# Design review: a nanobody against acylphosphatase

The target was an acylphosphatase from unclassified Candidatus Cloacimonadota, possibly one domain of a longer protein.

Target sequence: MHSWKIIARGRVQGVGFRHYAQTCARRCGITGYVRNLYDGSVLIEATGDQESLNRFCELLRNANRFIDVRELEIIEQDKTVMYNDFQIL

Starting nanobody (VHH, 118 residues): EVQLVESGGGLVQPGGSLRLSCAASGFIIRFLTMSWVRQAPGKGLEWIGRIGARGETDYNPSLKSLVTISRDNSKNTLYLQMNSLRAEDTATYYCARYSERTGGLDYWGQGTTVTVSS

The two are predicted to dock like this:
């Protein structure tokens, strides 16, 4: 189990991305949360095994025609944080 | 901690080839744009090129026929292949991370030195 801090940049606010991220997380067995940041990016804290986290990020990058994820900045956390669900905050 | 470490520099003869590596730690390069930049002794910085989040490459037109940028996501490592090297390619070579937040290069390696000489 690993925890990743993920910052998504591009056209990711106001386009359904947080709901899309929650859907992808639940399909991949990822727990954590997603929230908007004031600079127009989206922060995700995600916990899961490495294969599930990689699949989750691929789904985030390959969203629908309304969402344009230009980059994902991913930083592995030193400590694993356990969550019960994946919430939109 | 975010780190970029270049390696593979050294002495090479004119006409030779060299592959430089840039190992990234503290972040994952797979979904980012990464760049190579060089600085010849006594000169300014010269942009070499970049590889984007989806693998698209873009090169300095003056160097395009001489260089190839690639990466190995499983090793979290960026590469610069250089061919047909000339004395003017003597420089310190840096890899750097592009940030969409700033629109510029936010983290740089320490560089690796390439010397092209007989």
């Amino acid at each position: 189990m690993h925890s990743w801090k993920i910052i998504a940049r591009g056209r990711v606010q106001g386009v359904g991305f947080r709901h899309y991220a929650q859907t992808c997380a639940r399909r991949c067995g990822i727990t954590g949360y997603v929230r908007n940041l004031y600079d127009g990016s989206v922060l995700i804290e995600a916990t899961g095994d490495q294969e599930s986290l990689n699949r989750f990020c691929e789904l985030l990058r390959n969203a629908n025609r309304f969402i344009d994820v230009r980059e994902l900045e991913i930083i592995e956390q030193d400590k694993t944080v356990m969550y019960n669900d994946f919430q939109i905050l | 901690e975010v780190q970029l470490v270049e390696s593979g520099g050294g002495l090479v003869q004119p006409g030779g080839s060299l592959r430089l590596s840039c190992a990234a730690s503290g972040f994952i390069i797979r979904f980012l744009t990464m760049s190579w930049v060089r600085q010849a002794p006594g000169k300014g910085l010269e942009w070499i090129g970049r590889i984007g989040a989806r693998g698209e490459t873009d090169y300095n037109p003056s160097l395009k026929s001489l260089v190839t940028i690639s990466r190995d996501n499983s090793k979290n490592t960026l590469y610069l292949q250089m061919n047909s090297l000339r004395a003017e390619d003597t420089a310190t070579y840096y890899c750097a991370r592009y940030s969409e937040r700033t629109g510029g290069l936010d983290y740089w390696g320490q560089g690796t030195t390439v010397t092209v000489s007989s």

The site on the target comprised a helix face (N54, C57, E58, R61), the loop residue N62, and strands carrying W4, R9 and V69 through E76. Numbering is sequential along each chain and follows no antibody scheme. All structures and binding outcomes here were computed, and none was measured. Each mutant was made from the incumbent, the best design so far, and compared with it.

## CDR1, CDR2 and CDR3 across the helix and strands

The mutant with L32→I and R101→K was predicted to bind worse. In the incumbent, binder L32 lay against target E71, and binder R101 against target R9 despite their shared charge. The mutant had no reliable pose, so neither conservative replacement could be singled out.

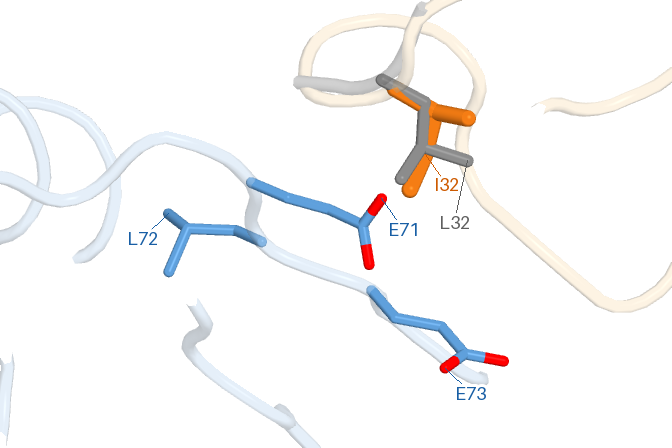
Binder L32→I near target E71, L72 and E73, with the old side chain gray, the new one orange and target residues blue. Throughout, dashed lines are the polar contacts of just the one model drawn; the text follows the consensus of the predictions, so the two can differ.

R30→T and F31→I were made together in CDR1, and the computed outcome was a decline. Binder R30 had formed a salt bridge with target E58, while binder F31 spanned target C57, E58, R61, L72 and I74. The mutant could not be placed with confidence; two shorter, branched side chains may have lacked the reach for those contacts.

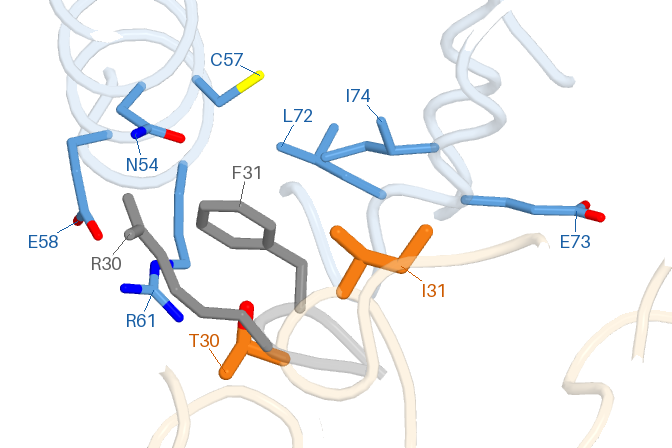
Binder R30→T and F31→I, overlaid on the incumbent's pose, near target C57, E58, R61, L72 and I74.

R54→Q, alone in CDR2, seemed to hurt predicted binding. The binder's arginine had rested on target R61 and hydrogen-bonded to the backbone of target R61 and V69. No dependable pose emerged, but a shorter, neutral glutamine would plausibly struggle to reach both backbone sites.

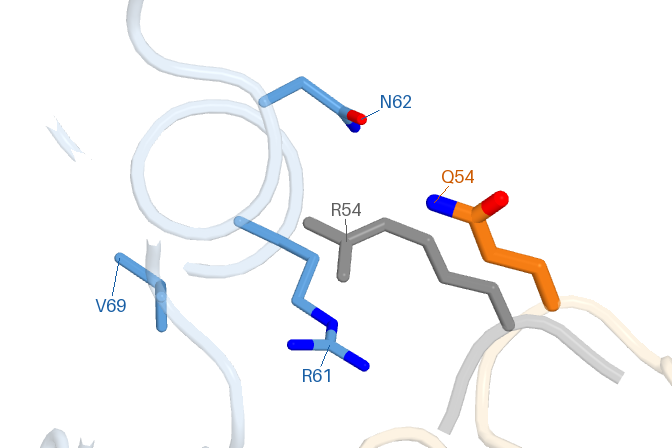
Binder R54→Q beside target R61, N62 and V69.

For F31→D with E100→R, the predicted call was reduced binding. The pair put a small acid where the binder's ring had joined the target's helix and strand, and reversed the charge that had paired with target R70. Either could have been costly, and the uncertain pose did not separate them.

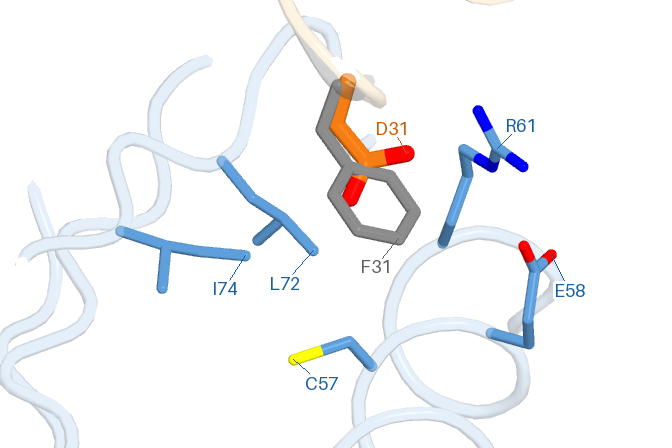
Binder F31→D, overlaid on the incumbent's pose, among target C57, E58, R61, L72 and I74.

The mutant with R54→K and E100→I was expected to bind about equally, and was not kept. Binder K54 only grazed target R61 and lacked arginine's hydrogen bonds. Binder I100 gave up the salt bridge but still lay against target R9, R70 and E71, its backbone bonded to E71. Binder F31 also lost its backbone bond with target L72. A gain at one position may have offset a loss at another.

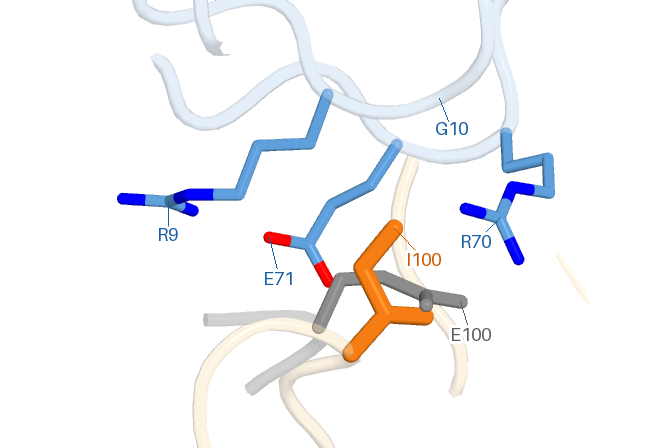
Binder E100→I beside target R9, R70 and E71.

Pairing L32→K with R54→K brought a decline in modelled binding. The incumbent's leucine had touched target E71, so a lysine there might have offered a charge pair, but no trustworthy pose supported that idea. Removing the binder's R54 could also have explained the decline.

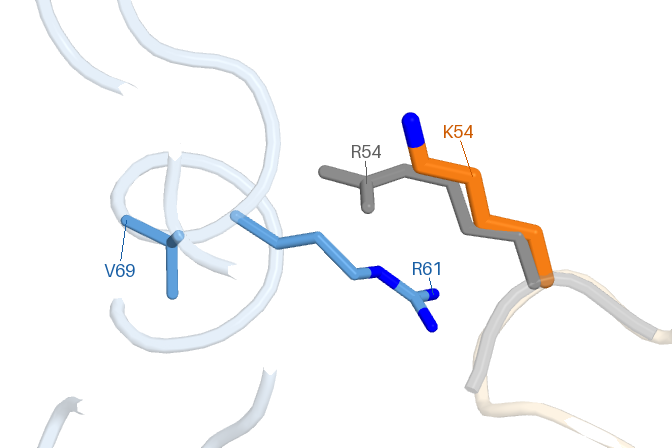
Binder R54→K, overlaid on the incumbent's pose, near target R61 and V69.

E100→R by itself appeared to hurt computed binding. The binder's glutamate had sat among target R9, R70 and E71, pairing with R70. The new pose was unresolved, but a positive charge between two target arginines probably cost more than any attraction to E71 returned.

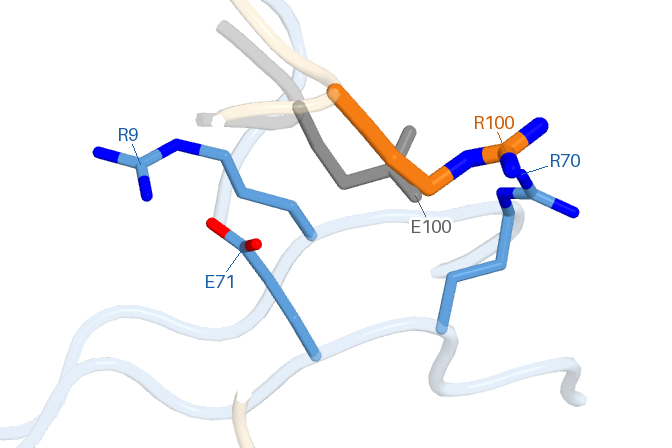
Binder E100→R, overlaid on the incumbent's pose, near target R9, R70 and E71.

## CDR1 between strand and helix

The prediction for I28→V was reduced binding. Binder I28 had nestled against target W4 and I74 and shared a backbone hydrogen bond with I74. Valine is just one carbon smaller, yet the mutant found no convincing placement, suggesting that this hydrophobic patch needed filling.

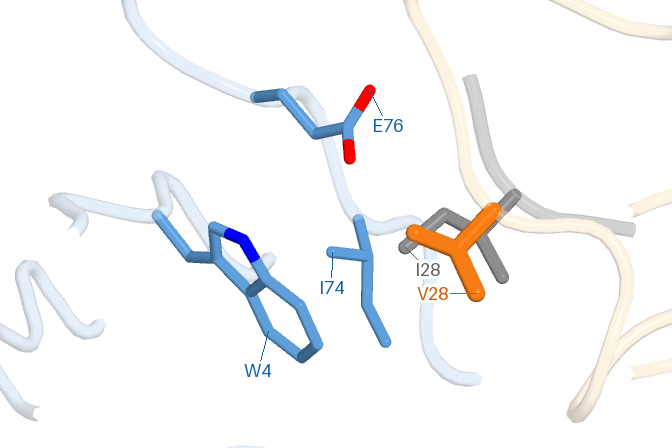
Binder I28→V beside target W4, I74 and E76.

The mutant with G26→A and F31→Y was predicted to bind far better, and became the incumbent. Binder G26 had only brushed target I74 and I75, whereas A26 made a backbone-to-backbone hydrogen bond with target E76. Binder Y31 kept the ring's contacts and added hydrogen bonds to target E58, including its backbone. Elsewhere, binder R54 gained a bond to target N62, and binder R30 lost its packing against target E58. Alanine may have steadied the loop while the tyrosine hydroxyl secured the helix, but the two effects were not separated.

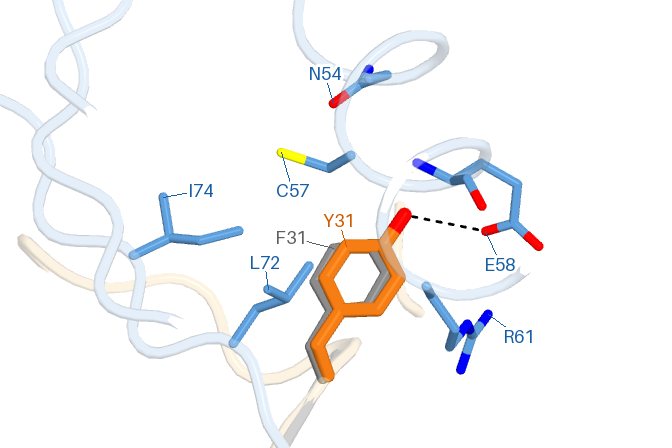
Binder F31→Y among target C57, E58, R61, L72 and I74.

## The arginines of CDR2 and CDR3

With R101→Y, the computed outcome was a large decline. Binder R101 had lain against target R9; tyrosine contacted target D39 instead, and neighbouring binder E100 lost its packing against target R70. Arginines can stack despite their like charges, so the original contact may have helped position CDR3.

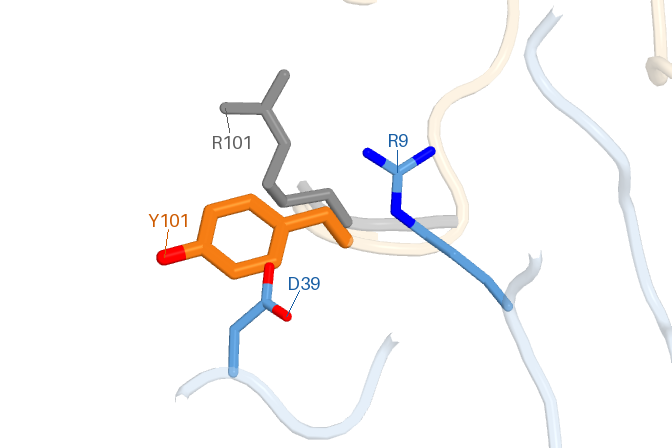
Binder R101→Y with target R9 and D39.

R54→E with R101→Q seemed to hurt predicted binding badly. The binder's arginines had engaged target R61, N62 and V69 on one side and R9 on the other, and without them no reliable complex was modelled. Glutamate cannot donate arginine's hydrogen bonds, which may have accounted for part of the loss.

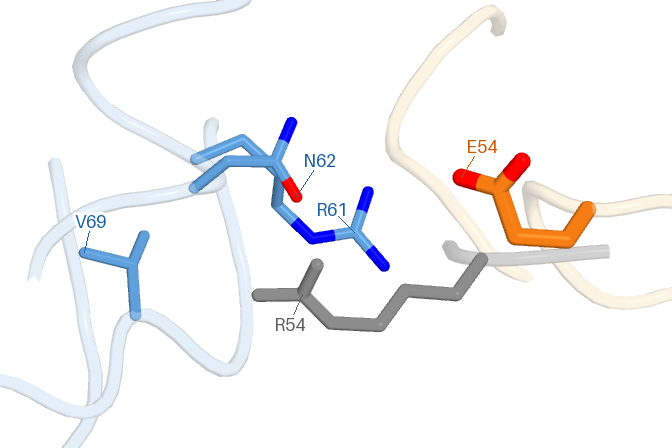
Binder R54→E beside target R61, N62 and V69.

For R54→G with R97→Y, the predicted call was greatly reduced binding. Binder G54 made no lasting contact, and binder A53 lost its backbone bond to target R61. Binder Y97 traded a salt bridge with target E73 for hydrogen bonds to target R9 and E71. New contacts from binder V2 to target I75 and binder T33 to target E71 apparently did not compensate.

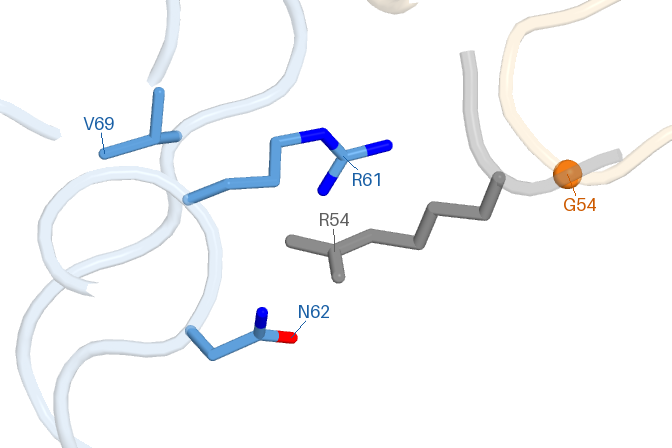
Binder R54→G beside target R61, N62 and V69.

The mutant with A53→S and R54→Q was expected to bind worse. Binder S53 still hydrogen-bonded to target R61, but Q54 scarcely reached that residue and lost the bonds to target R61, N62 and V69. Binder Y31 also lost its backbone bond with target L72. The result agreed with that of R54→Q alone, leaving serine's own effect unknown.

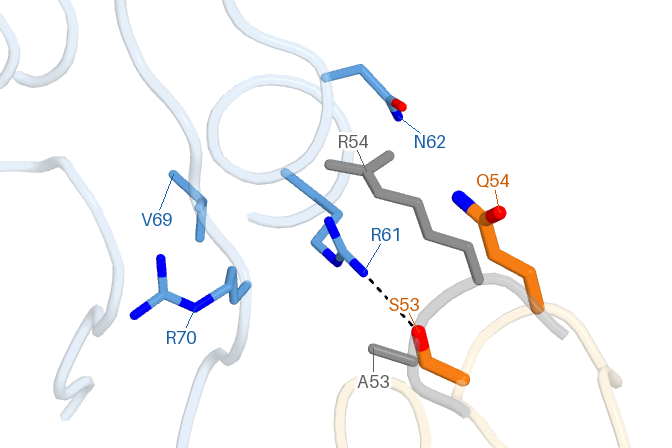
Binder A53→S and R54→Q near target R61, N62, V69 and R70.

## CDR1 and CDR3 along the strands

A26→M and I28→M together produced a decline in modelled binding. Binder M26 lost the backbone bond with target E76 and merely skimmed target I74 and I75. Binder M28 retained the contacts with target W4 and I74, but not E76. Weaker engagement of the strand's end was a plausible cause, and either methionine could have contributed.

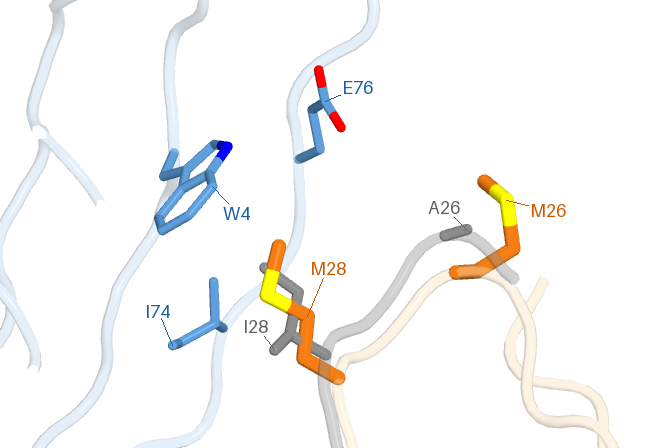
Binder A26→M and I28→M near target W4, I74 and E76.

E100→L appeared to help predicted binding greatly, and was carried forward in the new incumbent. Binder L100 kept the packing against target R9, R70 and E71 and the hydrogen bond from its own backbone to E71. It shed both the salt bridge with R70 and the like-charge encounter with E71. This mixed patch probably preferred a neutral side chain lying along the carbon stems of its charged residues. That reading also fitted arginine's decline, and the even result for isoleucine if the accompanying R54→K had carried a cost.

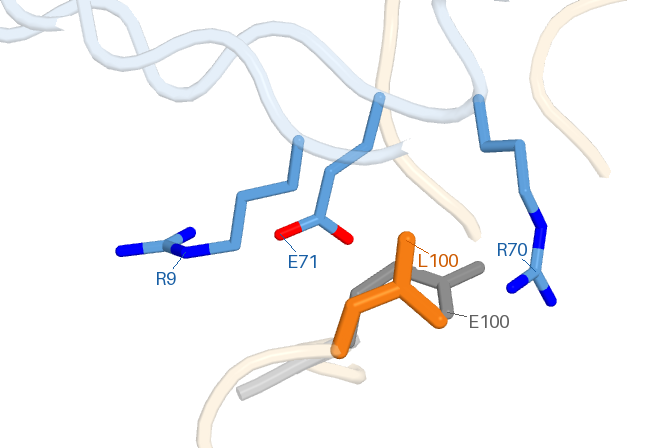
Binder E100→L beside target R9, R70 and E71.

The prediction for L32→K with Y98→H was sharply reduced binding. Binder L32 had rested on target E71, which binder Y98 touched only lightly. The mutant's placement was uncertain, so contacts did not explain the size of the loss. Both mutants containing L32→K fared poorly, but neither isolated it.

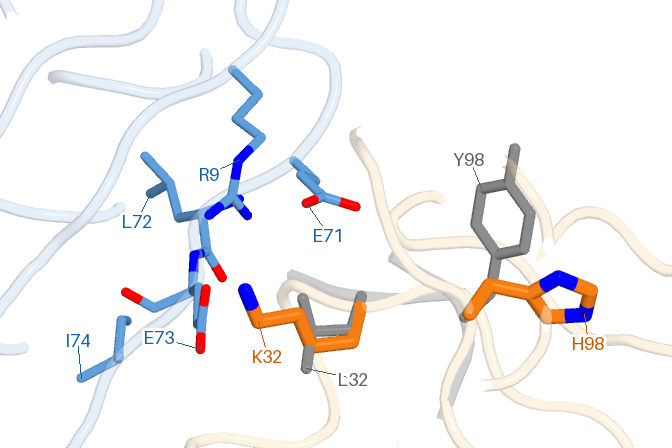
Binder L32→K and Y98→H, overlaid on the incumbent's pose, near target R9, E71, L72 and E73.

## The CDR1 ring and the neighbouring loops

The mutant with Y31→F and R54→K was predicted to bind far worse. Binder F31 touched the same residues as tyrosine but lacked its hydrogen bonds to target E58 and L72. Binder K54 made only glancing contact with target R61, losing the bond to its backbone. Both replacements plausibly loosened the hold on the helix.

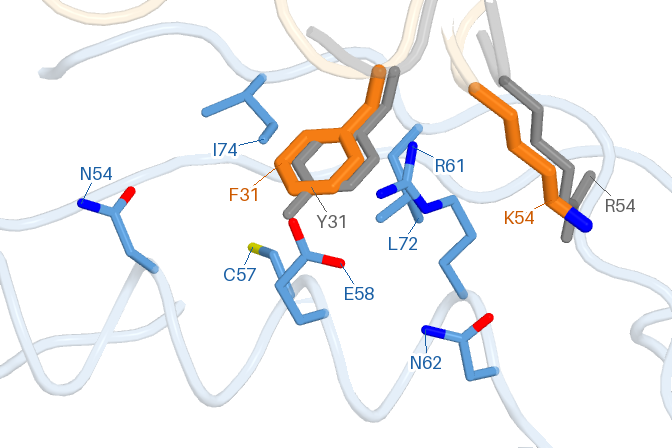
Binder Y31→F and R54→K near target C57, E58, R61, N62, L72 and I74.

Y31→F was combined with S99→G, and the computed outcome was a large decline. The same bonds to target E58 and L72 disappeared, although binder R30 regained its packing against E58. Binder S99 had only brushed target R9 and E71, and glycine kept a faint contact with E71. Two large losses sharing Y31→F pointed to the hydroxyl, though glycine may also have made CDR3 too flexible.

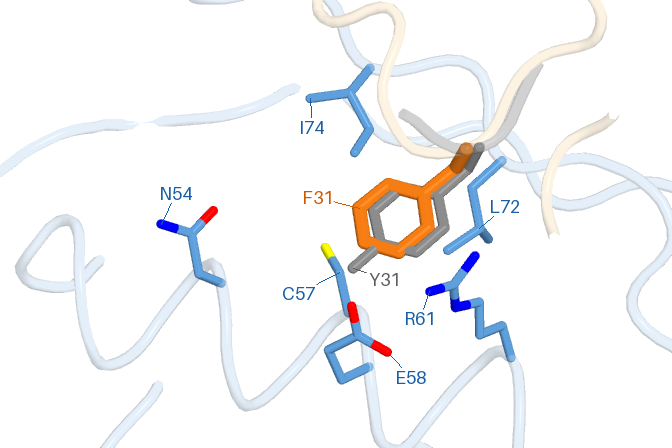
Binder Y31→F among target C57, E58, R61, L72 and I74.

## The whole interface

The best design carried G26→A, F31→Y and E100→L. It was predicted to bind far better than the start, with a confidently modelled interface.

Final sequence: EVQLVESGGGLVQPGGSLRLSCAASAFIIRYLTMSWVRQAPGKGLEWIGRIGARGETDYNPSLKSLVTISRDNSKNTLYLQMNSLRAEDTATYYCARYSLRTGGLDYWGQGTTVTVSS

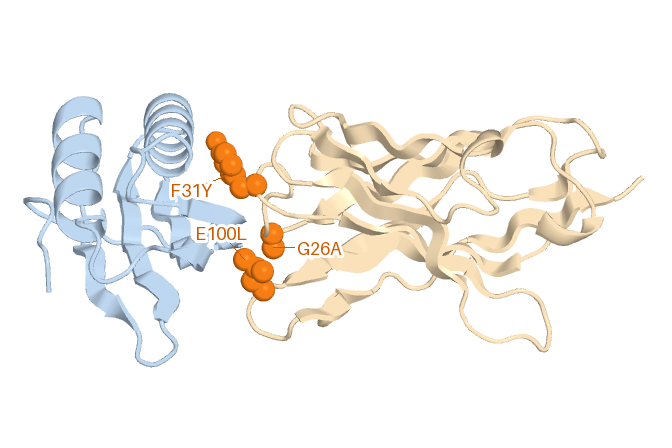
The final complex, with the target pale blue, the binder pale orange and the side chains from G26→A, F31→Y and E100→L as orange spheres.

The predictions favored a CDR1 whose backbone paired with target L72, I74 and E76, with a small alanine at binder position 26, isoleucine at 28 against target W4 and I74, and tyrosine at 31 supplying both a ring and hydrogen bonds to target E58. In CDR2 they favored arginine at 54, long enough to reach the backbone of target R61. In CDR3 they favored a neutral, aliphatic leucine at 100 and arginine at 101 against target R9. The best design also kept binder L32 on target E71 and salt bridges from binder R30 and R97 to target E58 and E73, although these positions, like 26 and 31, were never changed alone.

The predictions argued against charge at binder position 100, a smaller side chain at 28 or 54, loss of the ring or hydroxyl at 31, and removing an arginine merely because it sat beside one on the target.